Interviewer: The target is the insertion element IS150 protein InsJ-like helix-turn-helix domain-containing protein from Candidatus Hakubella thermalkaliphila.

Target sequence: MARAKPHECRKHKIALLREQGALQPDPDSVRDEAFRSQEFFDAHDRVQVKYEMLRRHQVEGRSVTEVAESFGLSRQAFYKAEAVFEAQGIPGLLPRRRGPQGAHKCTDEILDFVEQWQAESGTTKAEKAVPVVEKQFGVKINPRTLERALARRKKKRPRKGQGTP

Starting nanobody, numbered sequentially along the chain: QVQLQESGGGLVQAGGSLRLSCAGSGRTESINRAAWFRQAPGKEREFVSSIFMRTGRTVYRDSVKGRFTIARDNAANAVYLQMNSLKPEDTAVYYCAAHLRYEDGFYWGQGTQVTVSS

Modelled complex:
Amino acid sequence: MARAKPHECRKHKIALLREQGALQPDPDSVRDEAFRSQEFFDAHDRVQVKYEMLRRHQVEGRSVTEVAESFGLSRQAFYKAEAVFEAQGIPGLLPRRRGPQGAHKCTDEILDFVEQWQAESGTTKAEKAVPVVEKQFGVKINPRTLERALARRKKKRPRKGQGTP
Amino acid sequence: QVQLQESGGGLVQAGGSLRLSCAGSGRTESINRAAWFRQAPGKEREFVSSIFMRTGRTVYRDSVKGRFTIARDNAANAVYLQMNSLKPEDTAVYYCAAHLRYEDGFYWGQGTQVTVSS
């Protein structure tokens, strides 16, 4: 019934979900009984909502129409979620974050590649990496956008253990 | 329309193995995902395993993971369930199921009996 500081904890989680683009657009439209009655299931969490929708269909055998309606999503949204889940598993259900123009192109895969390339080439200039990224991934990224994404990543990335290969 | 026919069920001793087959006919090229479900007497039908036909990505019920393997043969329009280290609690009627993209529900086979004796 009562949760410790539920108002304050919910505000914090919702703000984080919104910032990451992972906030369910209309949490009240999620009608599934588990999401309405159990603390573990959070209708604000878009990834959790999509995952459970897919599980109800795939594991429990419920129809696409039934799960889409119960989870407040369209049949089109169902099929989009299913396709990304098929290809990428749960990580594919994470929404792409919208930021400054071009920032969404700086995926973790691209940033990993650039960091490795910089270590191998001995240069840190982002403008030098842009043509290499285009050749490898087919994506044109503004050098300033790439530079900002790399800098942002270094602030948040925990240091790897010493002596790890 | 898709029609599904299971085969390969039977009686086997605990610790043994069986391979179930599911042959499809009709619009089999449209099948997005194939699955196995099972139903023991007096119990509700339960999910066993599934496979996405395009990518080969698989999902397993926890209690069968490591013992059962789902596989596809797109040329033969067939899906298989290799069941190893069988236990008496695996005794059930096993159903093949298929979901076609953009259709609402599953197509089901008629089932094949698997009985595991101690």

Designer: Every structure and binding outcome here is computed rather than measured.

Interviewer: What happens with F52V+R57Q+E103N?

Designer: The predicted effect is negative, and the model cannot place the mutant reliably. In the starting binder, Phe52 and Arg57 of CDR2 rest against the target's Glu86, with Phe52 also reaching Glu82. Glu103 in CDR3 hydrogen-bonds through its backbone to target Tyr79. Smaller CDR2 side chains may cover that helix poorly, but no single substitution can be blamed.

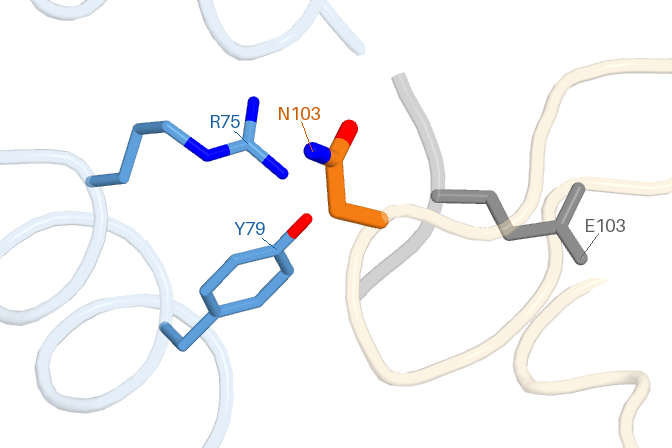
E103N near target Arg75 and Tyr79, overlaid on the earlier pose, with the old side chain gray, the new one orange and target residues blue. Throughout, dashed lines are the polar contacts of just the one model drawn; the text follows the consensus of the predictions, so the two can differ.

Interviewer: And N32E+Y102T+D104N?

Designer: The modelled interface deteriorates, with no dependable pose. The binder's Asn32, in CDR1, hydrogen-bonded to target Glu82, so glutamate could bring like charges together. Thr102 lacks the ring that lay against target Tyr79. Asn104 lacks the charge with which Asp104 paired with target Arg75 while hydrogen-bonding to Ser63, Val64 and Thr65. Any of these could matter.

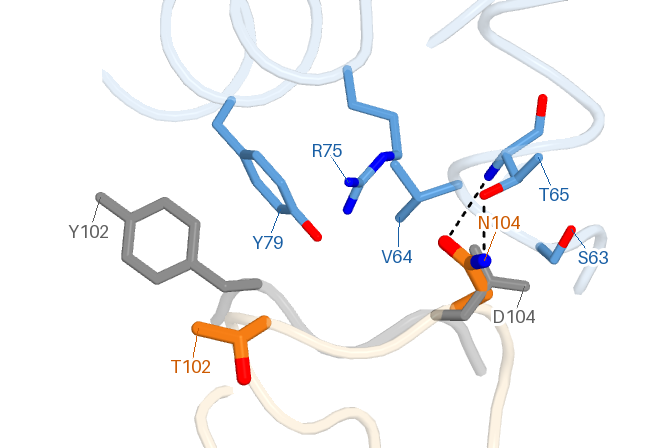
D104N and Y102T with target Ser63, Val64, Thr65, Arg75 and Tyr79.

Interviewer: What about H99W alone?

Designer: It is less likely to bind, by the model. His99 in CDR3 sat against the target's His57. The mutant's placement is uncertain, so I can only infer that a broad, rigid indole fits that space badly.

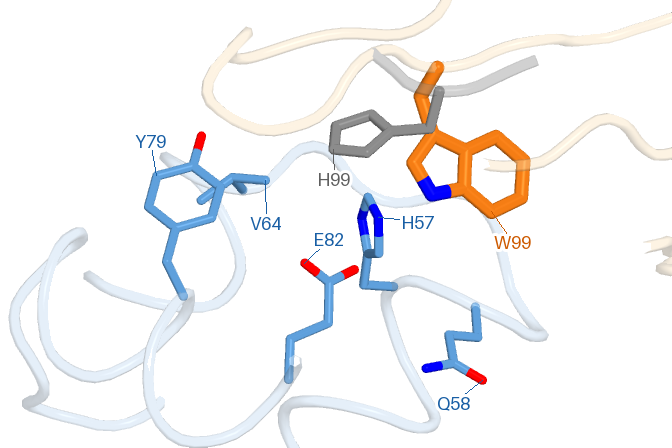
H99W among target His57, Gln58, Val64, Tyr79 and Glu82.

Interviewer: How does R101M+Y102F+D104Q fare?

Designer: Predicted affinity decreases, and no convincing pose emerges. In the binder's CDR3, Arg101 only grazed the target, and Phe102 keeps an aromatic ring. Losing Asp104's salt bridge to target Arg75 is a plausible cause, though it isn't tested alone.

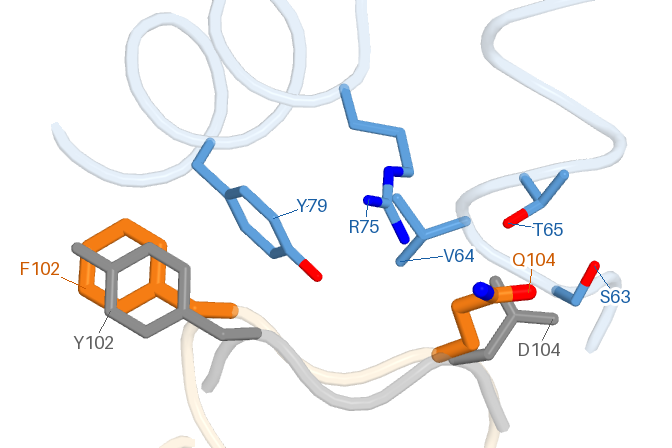
D104Q and Y102F beside target Ser63, Val64, Thr65, Arg75 and Tyr79.

Interviewer: What does R33I do?

Designer: The predicted effect is negative. Arg33 in CDR1 hydrogen-bonded to target His57, leaned on Gln58 and formed a salt bridge with Glu82. Isoleucine cannot make those polar links, and its branching near the backbone may be awkward. Without a trustworthy pose, I can't separate those explanations.

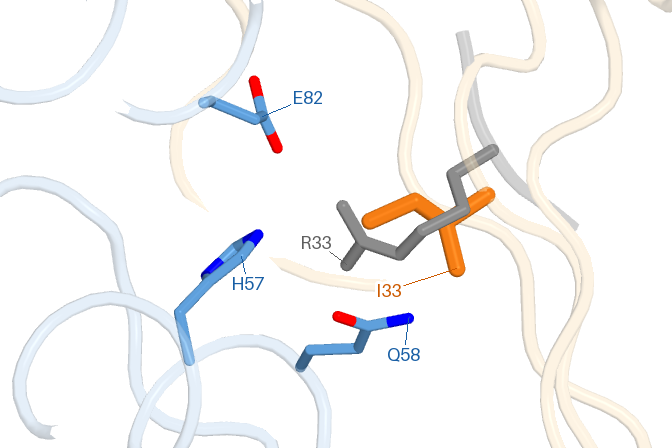
R33I facing target His57, Gln58 and Glu82.

Interviewer: Next is R33G+F52Y+Y102L.

Designer: The modelled interface deteriorates, leaving the binding geometry unresolved. Glycine removes the binder's whole side chain at 33, leucine replaces the ring beside target Tyr79, and Tyr52 adds a hydroxyl near target Glu82. Their separate effects are hidden, and the starting design remains the incumbent.

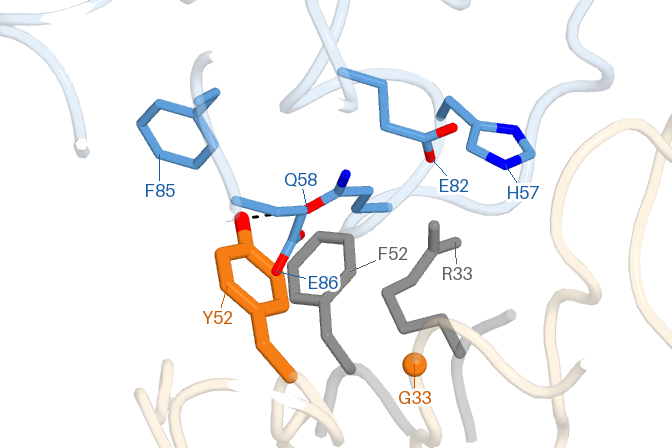
F52Y and R33G with target His57, Gln58, Glu82, Phe85 and Glu86.

Interviewer: And F52Y+R101K+F106Y?

Designer: Predicted affinity increases greatly, making this the incumbent. Tyr52 keeps the packing against target Glu82 and Glu86, extends it to Phe85, and hydrogen-bonds to Gln58 and Glu82. In CDR3, Tyr106 stays against target Gly61 and trades packing on His57 for a hydrogen bond to the Gln58 backbone. Lys101 makes no lasting contact.

Elsewhere, the binder's Ser50 bonds to target Gln58, and its Arg57 to the Phe85 backbone. Tyrosine seems suited to this surface, offering both a ring and a polar tip, but the gain belongs to the three substitutions together.

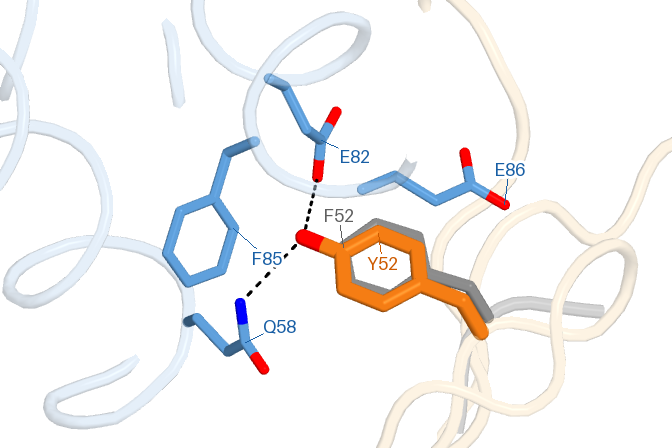
F52Y with target Gln58, Glu82, Phe85 and Glu86.

Interviewer: What if Y52F takes that hydroxyl off?

Designer: Binding becomes less likely, by the model. The ring still lies against target Glu82, Phe85 and Glu86, but both its hydrogen bonds vanish, as does the one from the binder's Ser50 to target Gln58. Framework Phe37 gains contact with target Val59, evidently too little to compensate. This isolates the hydroxyl as useful, so Tyr52 stays.

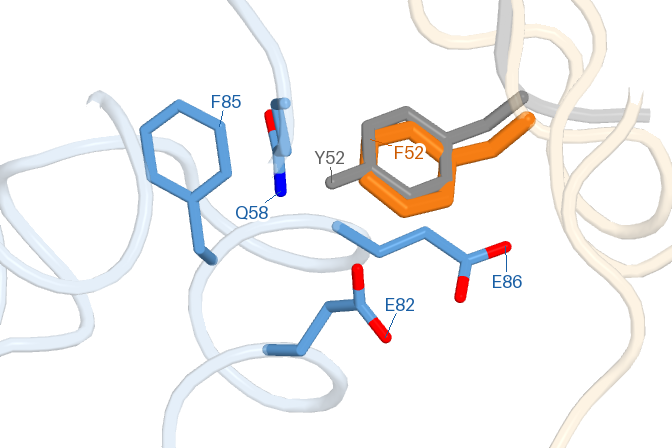
Y52F against target Gln58, Glu82, Phe85 and Glu86.

Interviewer: What comes of H99R?

Designer: The modelled interface deteriorates. Arg99 keeps the packing against target His57, adds a hydrogen bond to it and forms a salt bridge with Glu82. However, the binder's Tyr52 loses its hold on target Glu82 and Phe85. With Arg33 already paired to that glutamate, a second arginine may crowd the site.

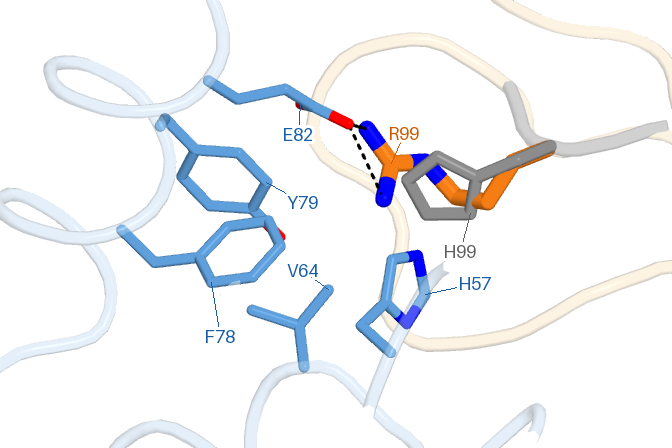
H99R among target His57, Val64, Phe78, Tyr79 and Glu82.

Interviewer: How about R33L?

Designer: The predicted effect is positive, and this becomes the incumbent. Leu33 gives up the links to target His57 and Glu82 but still rests on Gln58. The binder's Tyr52 now packs against that glutamine too, Phe37 meets target Val59, and Thr55 shifts its hydrogen bond to the backbone of target Glu86.

A compact nonpolar side chain may let its neighbours settle closer. Isoleucine differs in shape and was tried before Tyr52, Lys101 and Tyr106 were present, so either shape or context could explain the contrast.

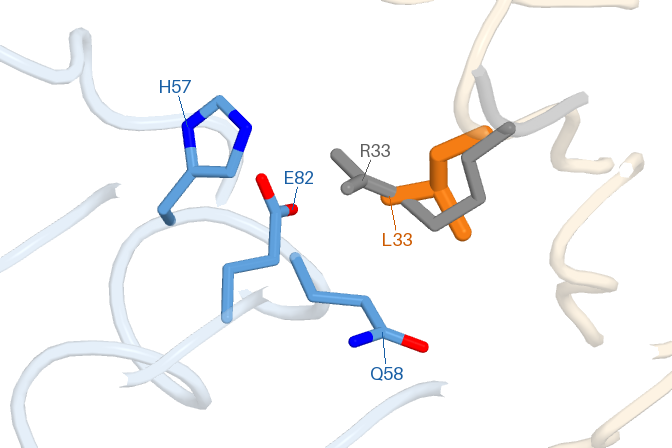
R33L beside target His57, Gln58 and Glu82.

Interviewer: And K101R?

Designer: Predicted affinity decreases. Arg101 forms a salt bridge with target Glu86, where lysine had no stable partner, so the contacts don't explain the result. Lys101 is kept.

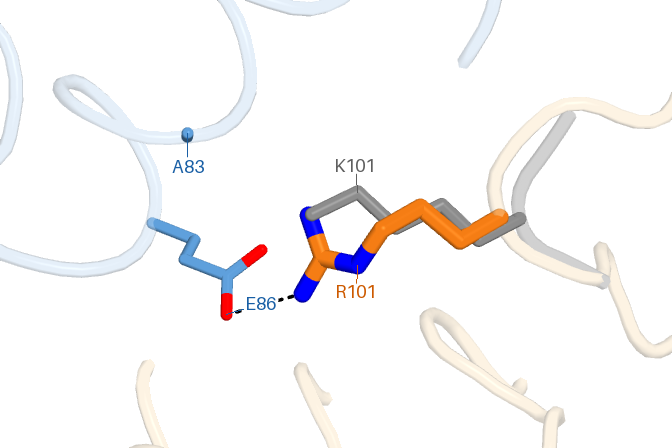
K101R near target Ala83 and Glu86.

Interviewer: What does Y102W bring?

Designer: The modelled interface is essentially unchanged. Like tyrosine, Trp102 lies against target Tyr79 and bonds to it through the backbone. It adds a backbone bond to target Arg75, and the binder's His99 now touches Tyr79, with no clear benefit. Either ring appears adequate, and the incumbent keeps Tyr102.

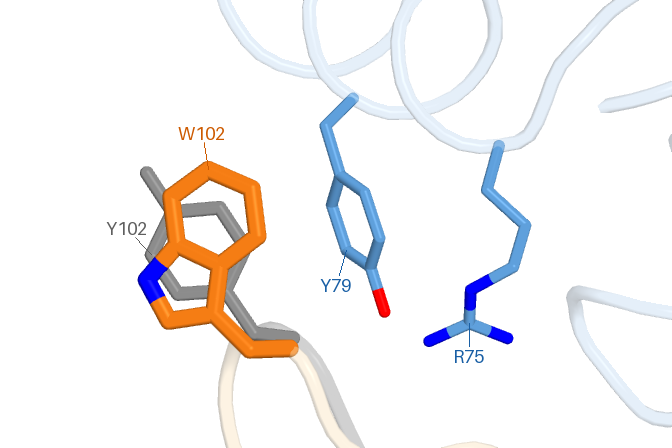
Y102W with target Arg75 and Tyr79.

Interviewer: And Y102D at the same position?

Designer: That mutant is less likely to bind, by the model. Asp102 only brushes target Arg75 and Tyr79, losing both the packing and the backbone hydrogen bond. The position probably needs a broad surface against Tyr79, which a short, charged side chain cannot supply.

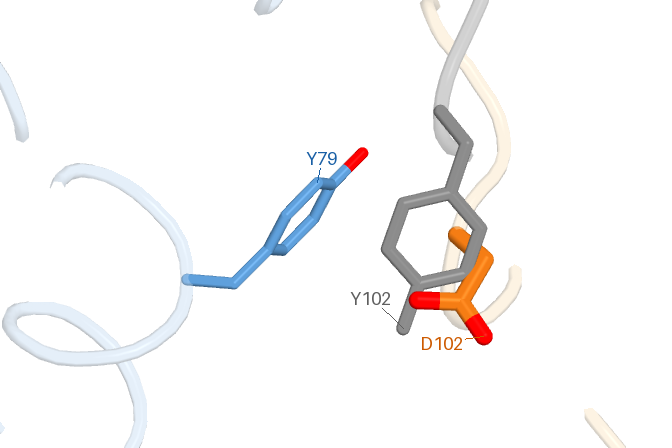
Y102D next to target Tyr79.

Interviewer: What happens with L33R+Y52F+K101R?

Designer: The predicted effect is strongly negative. Arg33 regains its links to target His57 and Glu82, while Arg101 finds no consistent partner. The binder's Phe52 and Ser50 both lose hold of target Gln58, and its Arg54 loses a salt bridge to target Glu86. Of the earlier changes only Tyr106 remains, so it cannot sustain the incumbent's advantage alone.

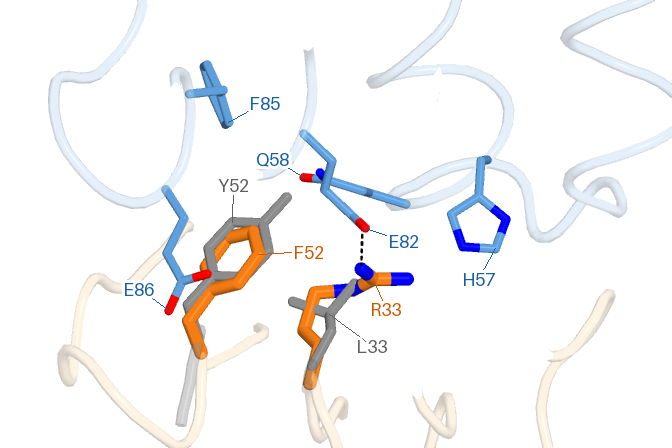
Y52F and L33R with target His57, Gln58, Glu82, Phe85 and Glu86.

Interviewer: And H99R, now with Leu33 in place?

Designer: The modelled interface improves, and the mutant becomes the incumbent. As before, Arg99 packs against and hydrogen-bonds to target His57 and pairs with Glu82. This time the binder's Tyr52 keeps its contacts with target Glu82 and Phe85, losing only its packing on Gln58. The two backgrounds differ only at 33, which suggests the site accommodates one arginine better than two.

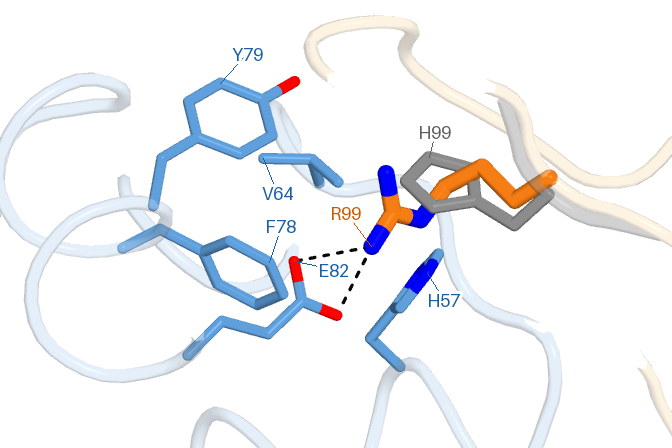
H99R with target His57, Val64, Phe78, Tyr79 and Glu82.

Interviewer: Which design comes out best overall?

Designer: The one carrying R33L+F52Y+H99R+R101K+F106Y. Its modelled interface is confident, and its predicted binding is far better than the start's.

Final sequence: QVQLQESGGGLVQAGGSLRLSCAGSGRTESINLAAWFRQAPGKEREFVSSIYMRTGRTVYRDSVKGRFTIARDNAANAVYLQMNSLKPEDTAVYYCAARLKYEDGYYWGQGTQVTVSS

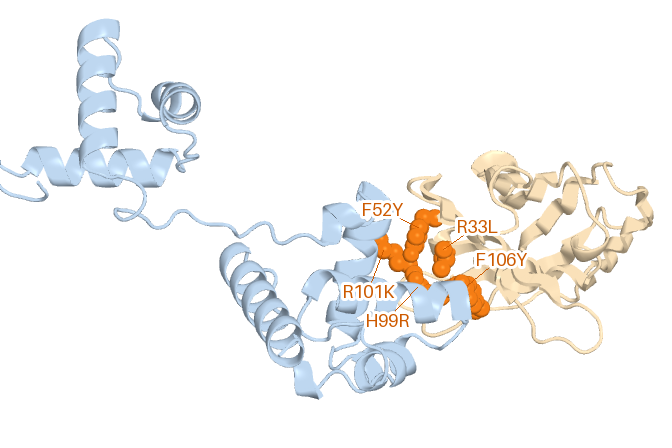
The final complex, with the target pale blue, the binder pale orange and side chains that differ from the start as orange spheres.

Interviewer: So what does this target want from a binder?

Designer: The predictions favor a close fit around target Gln58 and Glu82. On the binder, that means Tyr52 bonding to both, Leu33 resting on Gln58, and Arg99 linking target His57 and Glu82. Ser50 and Tyr106 add hydrogen bonds to Gln58, though Tyr106 is never tested alone. Position 102 suits a large aromatic ring against target Tyr79, and 101 does better with lysine than arginine.

The model also retains Asp104 against target Arg75 and residues 63 to 65, the binder's Asn32 against Glu82, its framework Phe37 and Phe47 against Val59, and its Arg54, Thr55 and Arg57 around Glu86. Their individual worth is untested.

The predictions argue against removing Tyr52's hydroxyl, putting aspartate at 102, or having arginines at both 33 and 99. In the starting background, they also disfavor Ile33 and Trp99. An added salt bridge is no assurance of better predicted binding, especially if it displaces a neighbour's contacts.